Interviewer: The target is a DUF3240 family protein from Noviherbaspirillum, and the binder is an antibody Fv with two chains, VH and VL.
Target: MTAPCDCLLTLVVPASIEDALLEHLAAHPEWADSLMVSHQDGMGKGAHLVTAMEKVRGRARMALVTMPMQAQQVDVLLASVRHQFPTPALSWWTVPLTAYGRSG
Starting VH and VL: VH: EVQLVQSGAEVKKPGASVKVSCKASGYNSSYYNMHWVRQAPGQGLEWMGRINPYDGEANYAQKFQGRVTMTRDTSISTAYMELSRLRSDDTAVYYCARGYLDYWGQGTLVTVSS VL: QSVLTQPPSVSEAPRQRVTISCSGSSSNIGRDGVHWYQQLPGKAPKLLIYYDEYRKAGVSDRFSGSKSGTSASLAISGLQSEDEADYYCAALDSRLGIEVFGGGTKLTVL

This is the structural model for those sequences.
């Protein structure tokens, strides 16, 4: 039984790395045992333009991976992602949670 | 499942070069660092360098700078380490290992003798 | 000279507990996670513990890891003859951007 989640971590990566990132996160349920994925077009510093279409449009398809977590484990998860994947296009933020629960 | 399968043992003479391969399967190797680590007989583990397979950029331990080249072929999920101007003290088992060194190849014995 | 310092050997009786130490610096162990590997004779290293305290799936709960400051420890309880192996600690040195290893510790079960 793990302690309750007290923050929400969102990782933002290029869509191309999504499957590798999810594989890594799925192998480490001790840090986050559930996650949600959404997709958005990114612009600005956080976008990593790869395809010719992305470079023409100035927008990149990004995956946002959001995980309820214990705040004390965020740093080790981030270290593992940076160590595992040498992508320059990783960004993240955390949001404190006032409550977290599940009905199942 | 993650697998790293290396090329077979090699016997080389001093002054020659060796190129060891490491074929990855069970994951998308284009996004994971690949490290090379060697172990001389009866000795500890020695990090040689790593390659970023996404862009092909490599970083080498200072000891091997100028003698080692790390490359990859993403189309066949294979990383390579080439060590030139071999000496007898390069006799070792050479390992590939991915990422934060969570999975390792089986090792490749390189023997350098006259 | 290895960057991380381990005792060259340790020994202990079957069913007892042994610890293996690993000392580093603020740029490696003090800043980044410590990983522990078991290397059986003639085999590749096998990850036991990653990021100080987390046990790799399939590794017995007799193995545990801990860290304090710039030092780390691997503990093995209930020692068995198959635990005889070389054990290595490793970390990323974030200042140098390289992987660093301990010199290895040979465990003998007497």
């Amino acid at each position: 039984m793990t302690a309750p989640c007290d923050c929400l971590l969102t990782l933002v990566v290029p869509a191309s790395i999504e499957d590798a990132l999810l594989e890594h996160l799925a192998a480490h349920p001790e840090w986050a045992d559930s996650l949600m994925v959404s997709h958005q077009d990114g612009m600005g510093k956080g976008a990593h333009l790869v395809t010719a279409m992305e470079k023409v449009r100035g927008r990149a398809r990004m995956a946002l991976v959001t995980m309820p977590m214990q705040a004390q484990q965020v740093d080790v998860l981030l270290a593992s992602v940076r160590h595992q994947f040498p992508t320059p296009a990783l960004s993240w933020w955390t949001v404190p949670l006032t409550a977290y629960g599940r009905s199942g | 499942e993650v697998q790293l399968v290396q090329s077979g043992a090699e016997v080389k003479k001093p002054g020659a070069s060796v190129k060891v391969s490491c074929k990855a399967s069970g994951y998308n190797s284009s996004y994971y660092n690949m490290h090379w680590v060697r172990q001389a007989p009866g000795q500890g583990l020695e990090w040689m360098g790593r390659i970023n397979p996404y862009d092909g950029e490599a970083n080498y331990a200072q000891k091997f700078q100028g003698r080692v080249t790390m490359t990859r072929d993403t189309s066949i999920s294979t990383a390579y380490m080439e060590l030139s101007r071999l000496r007898s003290d390069d006799t070792a088992v050479y390992y590939c290992a991915r990422g934060y060194l969570d999975y390792w190849g089986q090792g490749t014995l390189v023997t350098v003798s006259s | 000279q290895s960057v991380l310092t381990q005792p060259p050997s340790v020994s202990e009786a079957p069913r007892q507990r042994v610890t293996i130490s690993c000392s580093g610096s603020s740029s490696n162990i003090g800043r980044d996670g410590v990983h522990w590997y078991q290397q059986l004779p003639g085999k590749a290293p096998k990850l036991l513990i990653y990021y100080d305290e987390y046990r790799k799936a399939g590794v017995s709960d007799r193995f545990s890891g801990s860290k304090s400051g710039t030092s780390a420890s691997l503990a093995i309880s209930g020692l068995q003859s198959e635990d005889e192996a070389d054990y290595y600690c490793a970390a990323l040195d974030s200042r140098l951007g390289i992987e660093v290893f301990g010199g290895g510790t040979k465990l003998t079960v007497l």
Interviewer: How does this starting design sit?

Designer: Residue numbers simply count along each chain. In the model, VH CDR1 lies along the target helix holding S16, I17, A20 and E23: Y31 and Y32 pack there, and N33 reaches H83, Q84 and P86. N52 in CDR2 packs on P86. Y100 in CDR3 packs on H24, H28, H83 and Q84. On VL, Y50, Y51 and Y54 cover H28, E30, W31, V76, A79 and S80, while E99 H-bonds to H83. Everything here, contacts and verdicts alike, is a structure prediction model's opinion of the interface, not a laboratory measurement.

Interviewer: First round, in VH CDR1. Is it predicted good or bad for binding: VH Y27->R + VH N28->K?

Designer: In the starting design Y27 only grazes the target's E23, and N28 has no steady contact. Predicted good: the pair ranks better and becomes the reference. K28 now packs on D19, A20 and E23, while R27 touches nothing steadily. A positive lysine beside two acidic residues is a likely reason, though the two substitutions aren't separated. Elsewhere, VH Y54 gains packing on I17, and Y31 loses its H-bond to the backbone of S16.

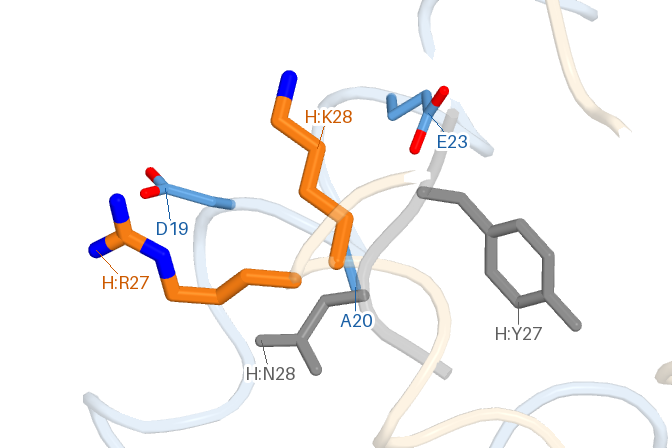
VH N28->K and VH Y27->R near target residues D19, A20 and E23, with old side chains gray, new ones orange and the target blue. These views use one predicted model apiece and draw its polar contacts as dashes; some don't hold up in repeat predictions, and the text doesn't count them.

Interviewer: Now VL. Should the VL Y51->S + VL L92->N variant be considered a predicted downgrade from the reference?

Designer: Y51, in CDR2, packs on W31, V76, A79 and S80 and H-bonds to H83. L92, in CDR3, just brushes H83. Yes, a large predicted downgrade, so the reference stays. The model finds no placement it trusts, which leaves no new contacts to read. Small serine can't replace the tyrosine's broad aromatic surface, which may be part of the trouble, but L92->N changes at the same time.

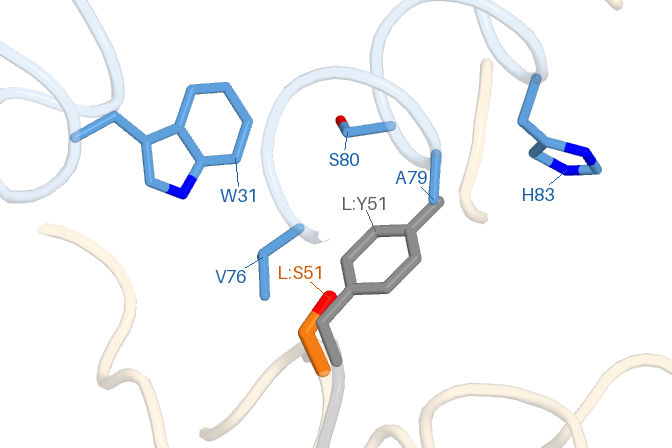
VL Y51->S beside target residues W31, V76, A79, S80 and H83.

Interviewer: Assume VH G99->K + VL Y54->Q were introduced. Is binding to the target predicted to drop?

Designer: G99, in VH CDR3, sits lightly against H83 and Q84. VL Y54, in CDR2, packs on E30, W31 and V76. Yes, it's predicted to drop far below the reference, which stands. The variant's pose is too uncertain to yield contacts. Glutamine is polar and has no ring, so it's probably a poorer partner for W31 and V76. How much the new lysine contributes is unknown.

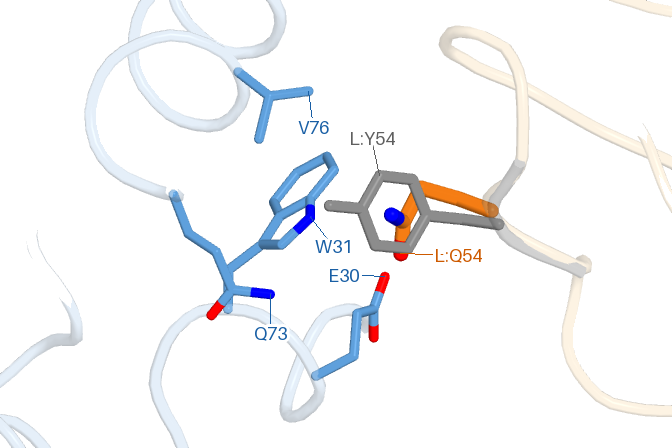
VL Y54->Q laid onto the earlier design's pose, near target residues E30, W31, Q73 and V76.

Interviewer: Predicted good or bad for binding: VH Y100->P + VL Y54->F?

Designer: Y100, in VH CDR3, H-bonds to H28, packs on H83 and Q84, and makes a backbone H-bond to Q84. VL Y54 still packs on E30, W31 and V76. Predicted bad, by a wide margin; the reference is unchanged. Again the model commits to no pose. Proline has neither the aromatic ring nor the hydroxyl, and its backbone has no NH to offer, so the Y100 contacts would be hard to keep. The share owed to Y54->F can't be told.

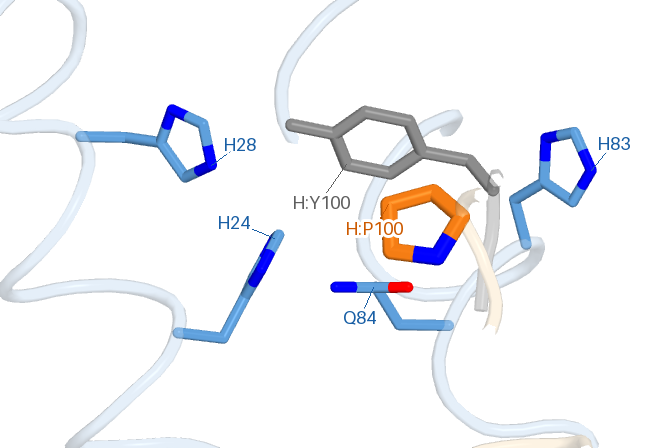
VH Y100->P laid onto the earlier design's pose, near target residues H24, H28, H83 and Q84.

Interviewer: Both changes are on VL this time. Is VL Y50->A + VL Y54->L a predicted downgrade from the reference, or not?

Designer: Y50, at the framework edge of CDR2, H-bonds to H28 and E30 and packs on H28 and W31. Y54 packs on E30, W31 and V76. Yes, a steep predicted downgrade, and the reference holds. No reliable pose emerges. Two aromatic, H-bonding side chains become plain aliphatic ones, a likely loss at a patch containing W31 and E30. The round doesn't show which tyrosine matters more.

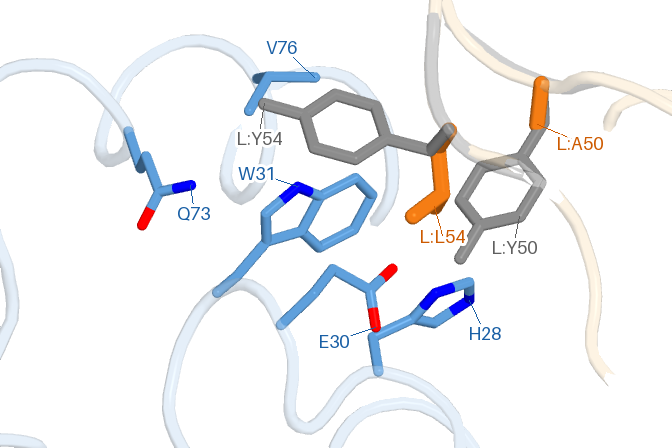
VL Y54->L and VL Y50->A laid onto the earlier design's pose, near target residues H28, E30, W31, Q73 and V76.

Interviewer: Assume VH Y54->N + VL Y54->F. Is binding predicted to drop?

Designer: These are two different tyrosines sharing a number. VH Y54, in CDR2, packs on I17 and P88; VL Y54 packs on E30, W31 and V76. Yes, it's predicted to drop, plainly but less drastically than in the previous round. The reference stays. This pose is readable: VH N54 merely grazes P88, and VL F54 keeps E30 and W31 but loses V76. Small, polar asparagine likely covers I17 and P88 poorly, though both sites lose contact.

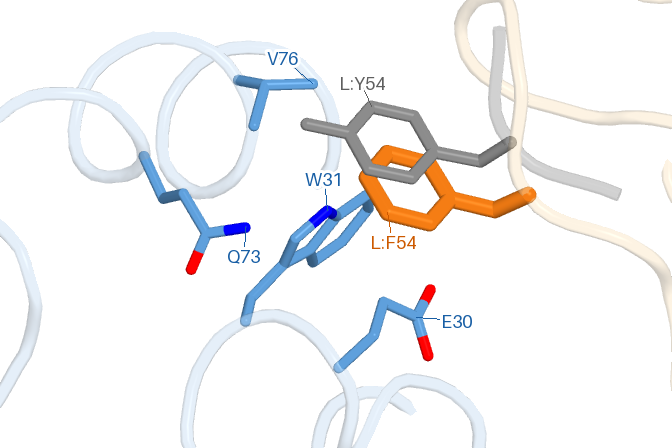
VL Y54->F near target residues E30, W31, Q73 and V76.

Interviewer: Predicted good or bad for binding: VH Y31->F + VH Y54->F?

Designer: Y31 packs on S16 and I17, and Y54 on I17 and P88. Neither good nor bad: the prediction is about level, and the reference isn't replaced. F31 keeps the same two contacts. F54 holds I17 and P88 and adds F85, P86 and T87. Both substitutions keep the ring and drop only the hydroxyl, which suggests that the ring does most of the work at these positions.

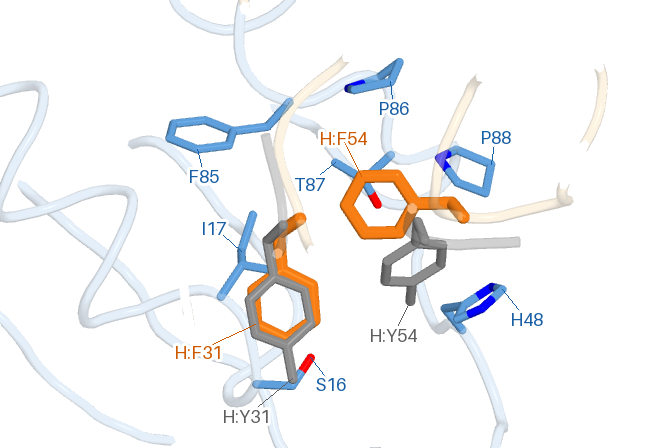
VH Y54->F and VH Y31->F near target residues S16, I17, H48, F85, P86, T87 and P88.

Interviewer: Would VH Y32->I + VH D102->G count as a predicted downgrade?

Designer: Y32, in CDR1, packs on A20, Q84 and F85, and its side chain H-bonds to the backbone of A20. D102, in CDR3, H-bonds to Q84. Yes, a severe predicted downgrade; the reference remains. The model offers no dependable pose. Neither isoleucine nor glycine has a side chain that can H-bond, so both polar contacts would go, a plausible cause that can't be assigned to one position.

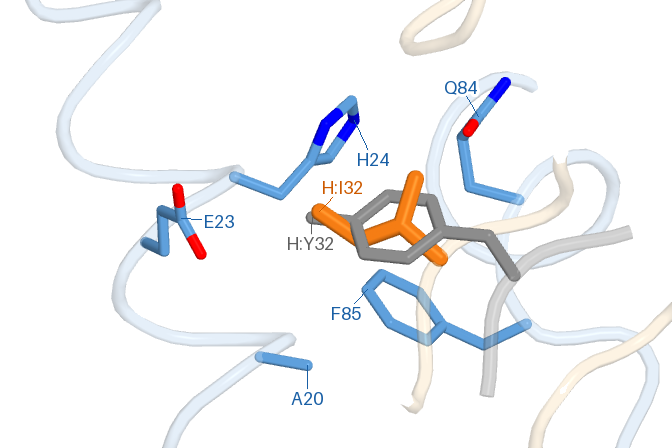
VH Y32->I near target residues A20, E23, H24, Q84 and F85.

Interviewer: Assume VH N33->V alone. Is binding to the target predicted to drop?

Designer: N33, in CDR1, H-bonds through its side chain to the backbone of H83, shares a backbone-backbone H-bond with Q84, and packs on P86. No, it's predicted to rise, and the variant becomes the reference. V33 gives up the H83 bond but keeps the backbone pairing, and packs on both Q84 and P86. A nonpolar side chain probably suits P86 better. Nearby, R98 forms a salt bridge with E23. As a single substitution, this one earns its own credit.

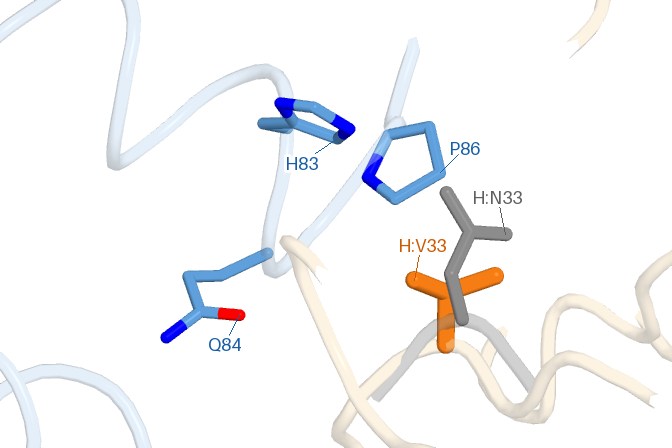
VH N33->V near target residues H83, Q84 and P86.

Interviewer: Back to VL CDR3. Predicted good or bad for binding: VL S94->R + VL G97->D?

Designer: Neither S94 nor G97 has a steady target contact. Predicted good: it ranks better and is the new reference. R94 now packs on the target's R82, although that puts two positive charges close together. D97 still touches nothing. VL D32 gains packing on A79 and L92 on H83, while VH D102 loses its H-bond to Q84. The contacts don't clearly explain the gain, and the two substitutions remain unseparated.

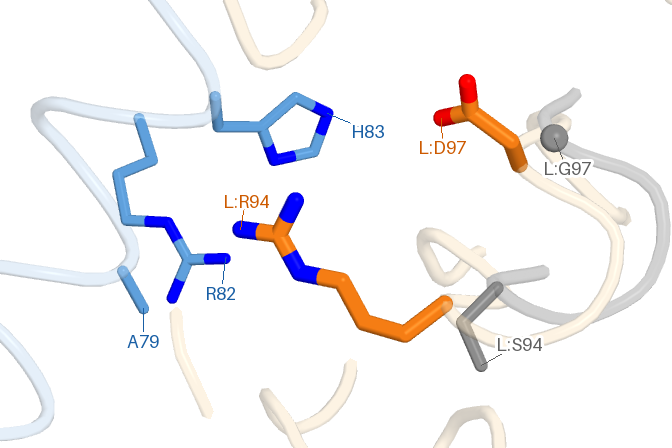
VL S94->R and VL G97->D near target residues A79, R82 and H83.

Interviewer: Is the VH Y100->L + VL H35->Y variant a predicted downgrade from this reference?

Designer: Y100 packs on H24, H28, H83 and Q84, H-bonds to H28, and makes a backbone H-bond to Q84. VL H35, in CDR1, skims H83. Yes, a large predicted downgrade, and the reference stays. No pose is firm enough to interpret. Leucine is greasy but has no ring or hydroxyl, so it can't replace the H-bond to H28. H35->Y may also contribute.

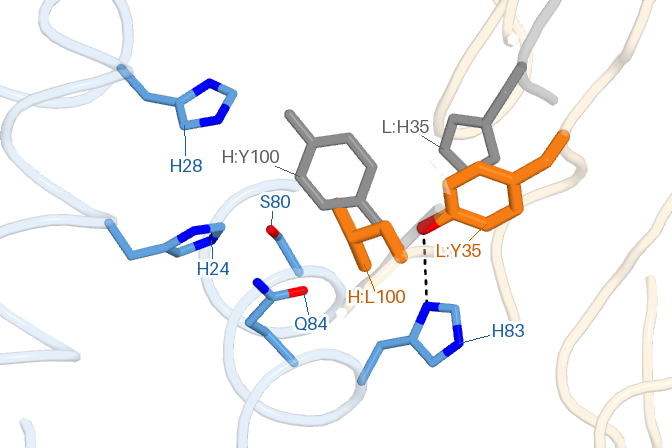
VH Y100->L and VL H35->Y near target residues H24, H28, S80, H83 and Q84.

Interviewer: Assume VH R27->Y + VH N52->D were introduced. Is binding predicted to drop?

Designer: R27 has no steady contact, and the tyrosine would restore the starting residue. N52, in CDR2, H-bonds through its side chain to the backbone of P86. No, it's predicted to rise, and this becomes the reference. Y27 only grazes E23, but D52 packs on P86 and T87 and H-bonds to T87, including its backbone. K28 also gains a backbone H-bond to E23. Aspartate's extra polar contacts are a likely help, though the pair is untested separately.

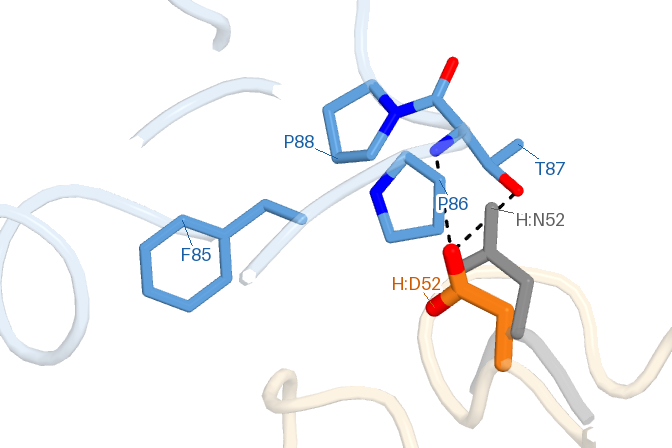
VH N52->D near target residues F85, P86, T87 and P88.

Interviewer: Predicted good or bad for binding: VH V33->L + VL Y54->F?

Designer: V33 keeps its backbone pairing with Q84 and packs on P86; VL Y54 packs on E30, W31 and V76. Predicted bad, and heavily so. The reference stands. Oddly, both new residues keep those same contacts. The visible losses are at VH Y32, which no longer packs on A20 and E23 or H-bonds to the backbone of H24. Leucine is bulkier than valine and might disturb its neighbour, but the contacts don't settle it.

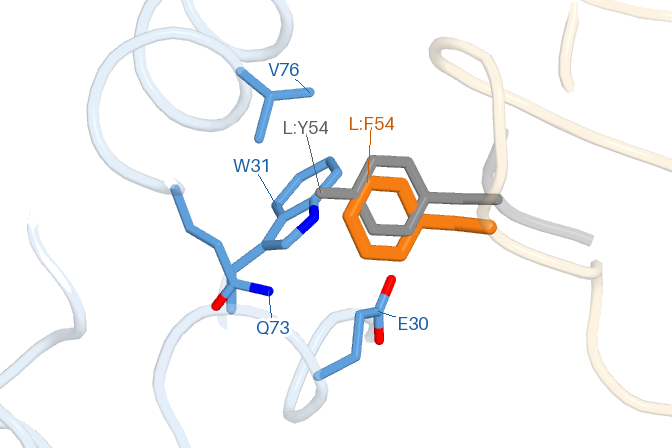
VL Y54->F near target residues E30, W31, Q73 and V76.

Interviewer: Should VH Y54->H + VL Y51->R be considered a predicted downgrade?

Designer: VH Y54 packs on I17, T87 and P88. VL Y51 packs on W31, V76, A79 and S80 and H-bonds to H83. Yes, far below the reference, which is kept. The model can't place the variant with confidence. Arginine brings a charge to a largely nonpolar patch that tyrosine's ring covers, a probable mismatch. The histidine's part is unresolved.

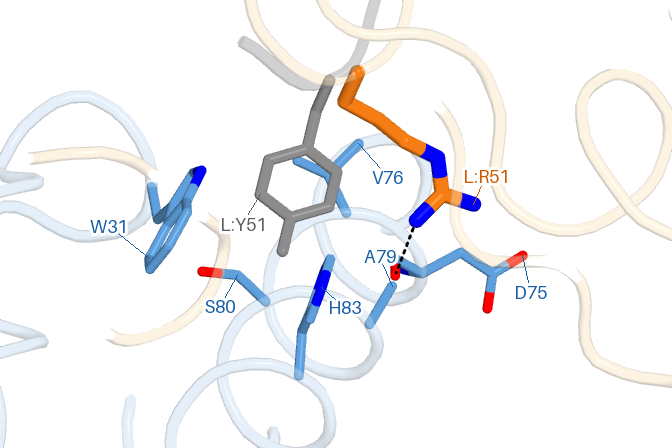
VL Y51->R near target residues W31, D75, V76, A79, S80 and H83.

Interviewer: Assume VH Y32->S + VL L92->S. Is binding predicted to drop?

Designer: Y32 packs on A20, E23, Q84 and F85, and H-bonds to E23 and to the backbone of A20 and H24. L92 packs on H83. Yes, it's predicted to drop sharply, so the reference stays. S32 retains only Q84, by packing and an H-bond, and S92 just skims H83. Serine is too small to span what tyrosine covers, a likely reason, although L92 shrinks too.

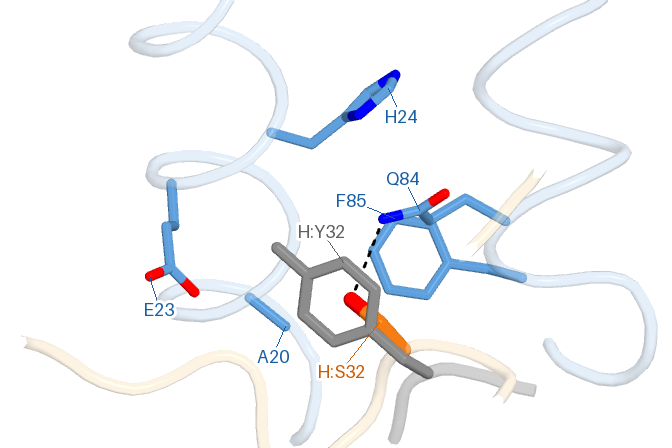
VH Y32->S near target residues A20, E23, H24, Q84 and F85.

Interviewer: Predicted good or bad for binding: VH Y31->F, by itself?

Designer: Y31 packs on S16 and I17. Neither good nor bad: it's predicted about level, and the reference is retained. F31 keeps both contacts and adds A20. The hydroxyl seems dispensable here, in line with the earlier round that paired this substitution with VH Y54->F.

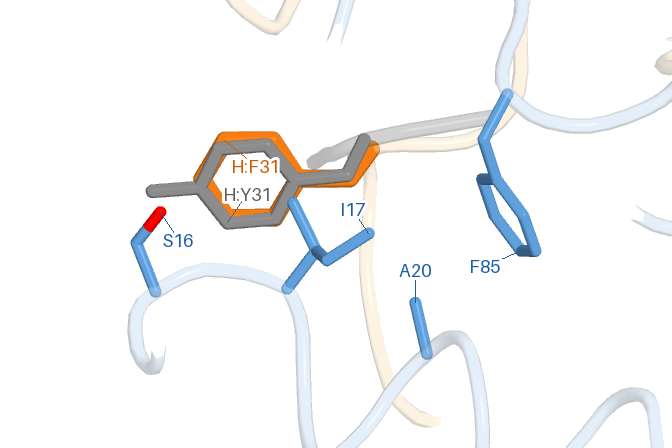
VH Y31->F near target residues S16, I17, A20 and F85.

Interviewer: So which design stands at the end?

Designer: The reference set by VH R27->Y + VH N52->D. It's predicted to be far better than the start, from which it differs by VH N28->K, N33->V and N52->D, and VL S94->R and G97->D.
Final VH and VL: VH: EVQLVQSGAEVKKPGASVKVSCKASGYKSSYYVMHWVRQAPGQGLEWMGRIDPYDGEANYAQKFQGRVTMTRDTSISTAYMELSRLRSDDTAVYYCARGYLDYWGQGTLVTVSS VL: QSVLTQPPSVSEAPRQRVTISCSGSSSNIGRDGVHWYQQLPGKAPKLLIYYDEYRKAGVSDRFSGSKSGTSASLAISGLQSEDEADYYCAALDRRLDIEVFGGGTKLTVL

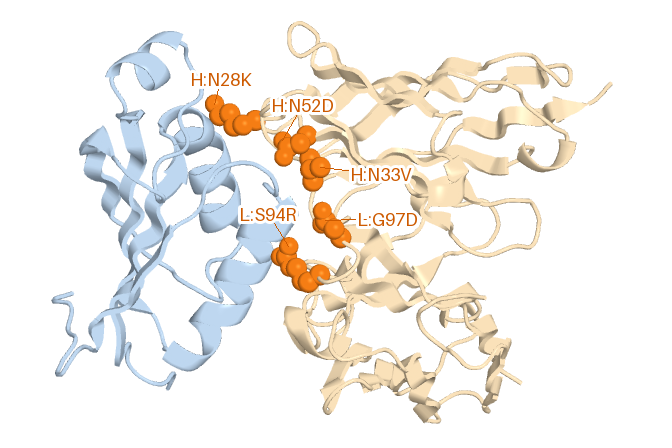
The whole final complex, with the target pale blue, the binder pale orange and the side chains that differ from the start shown as orange spheres.

Interviewer: What does this target want from a binder?

Designer: The predictions favor aromatic side chains at the core. VH Y32 and Y100 join ring packing to H-bonds, and every replacement tried there ranks far worse, always alongside another change. VH 31 needs a ring but apparently no hydroxyl. VH 54 seems similar: phenylalanine is tolerated, while asparagine and histidine appear only in losing pairs.

On VL, the predictions favor keeping Y50, Y51 and Y54 against H28, E30, W31, V76, A79 and S80. Even phenylalanine at 54 appears only in losing pairs, so its own effect is open. L92 also looks worth keeping, with the same doubt.

Around that core, they favor a lysine at VH 28 facing D19 and E23, a compact nonpolar valine at VH 33 against P86, and an aspartate at VH 52 for T87. Only the valine is isolated. VL R94 and D97 come with a gain the contacts don't explain.

What to avoid, on these predictions, is small, polar or charged replacements for the buried tyrosines, and proline or leucine at VH 100. Extra bulk at VH 33 is a caution, not a rule.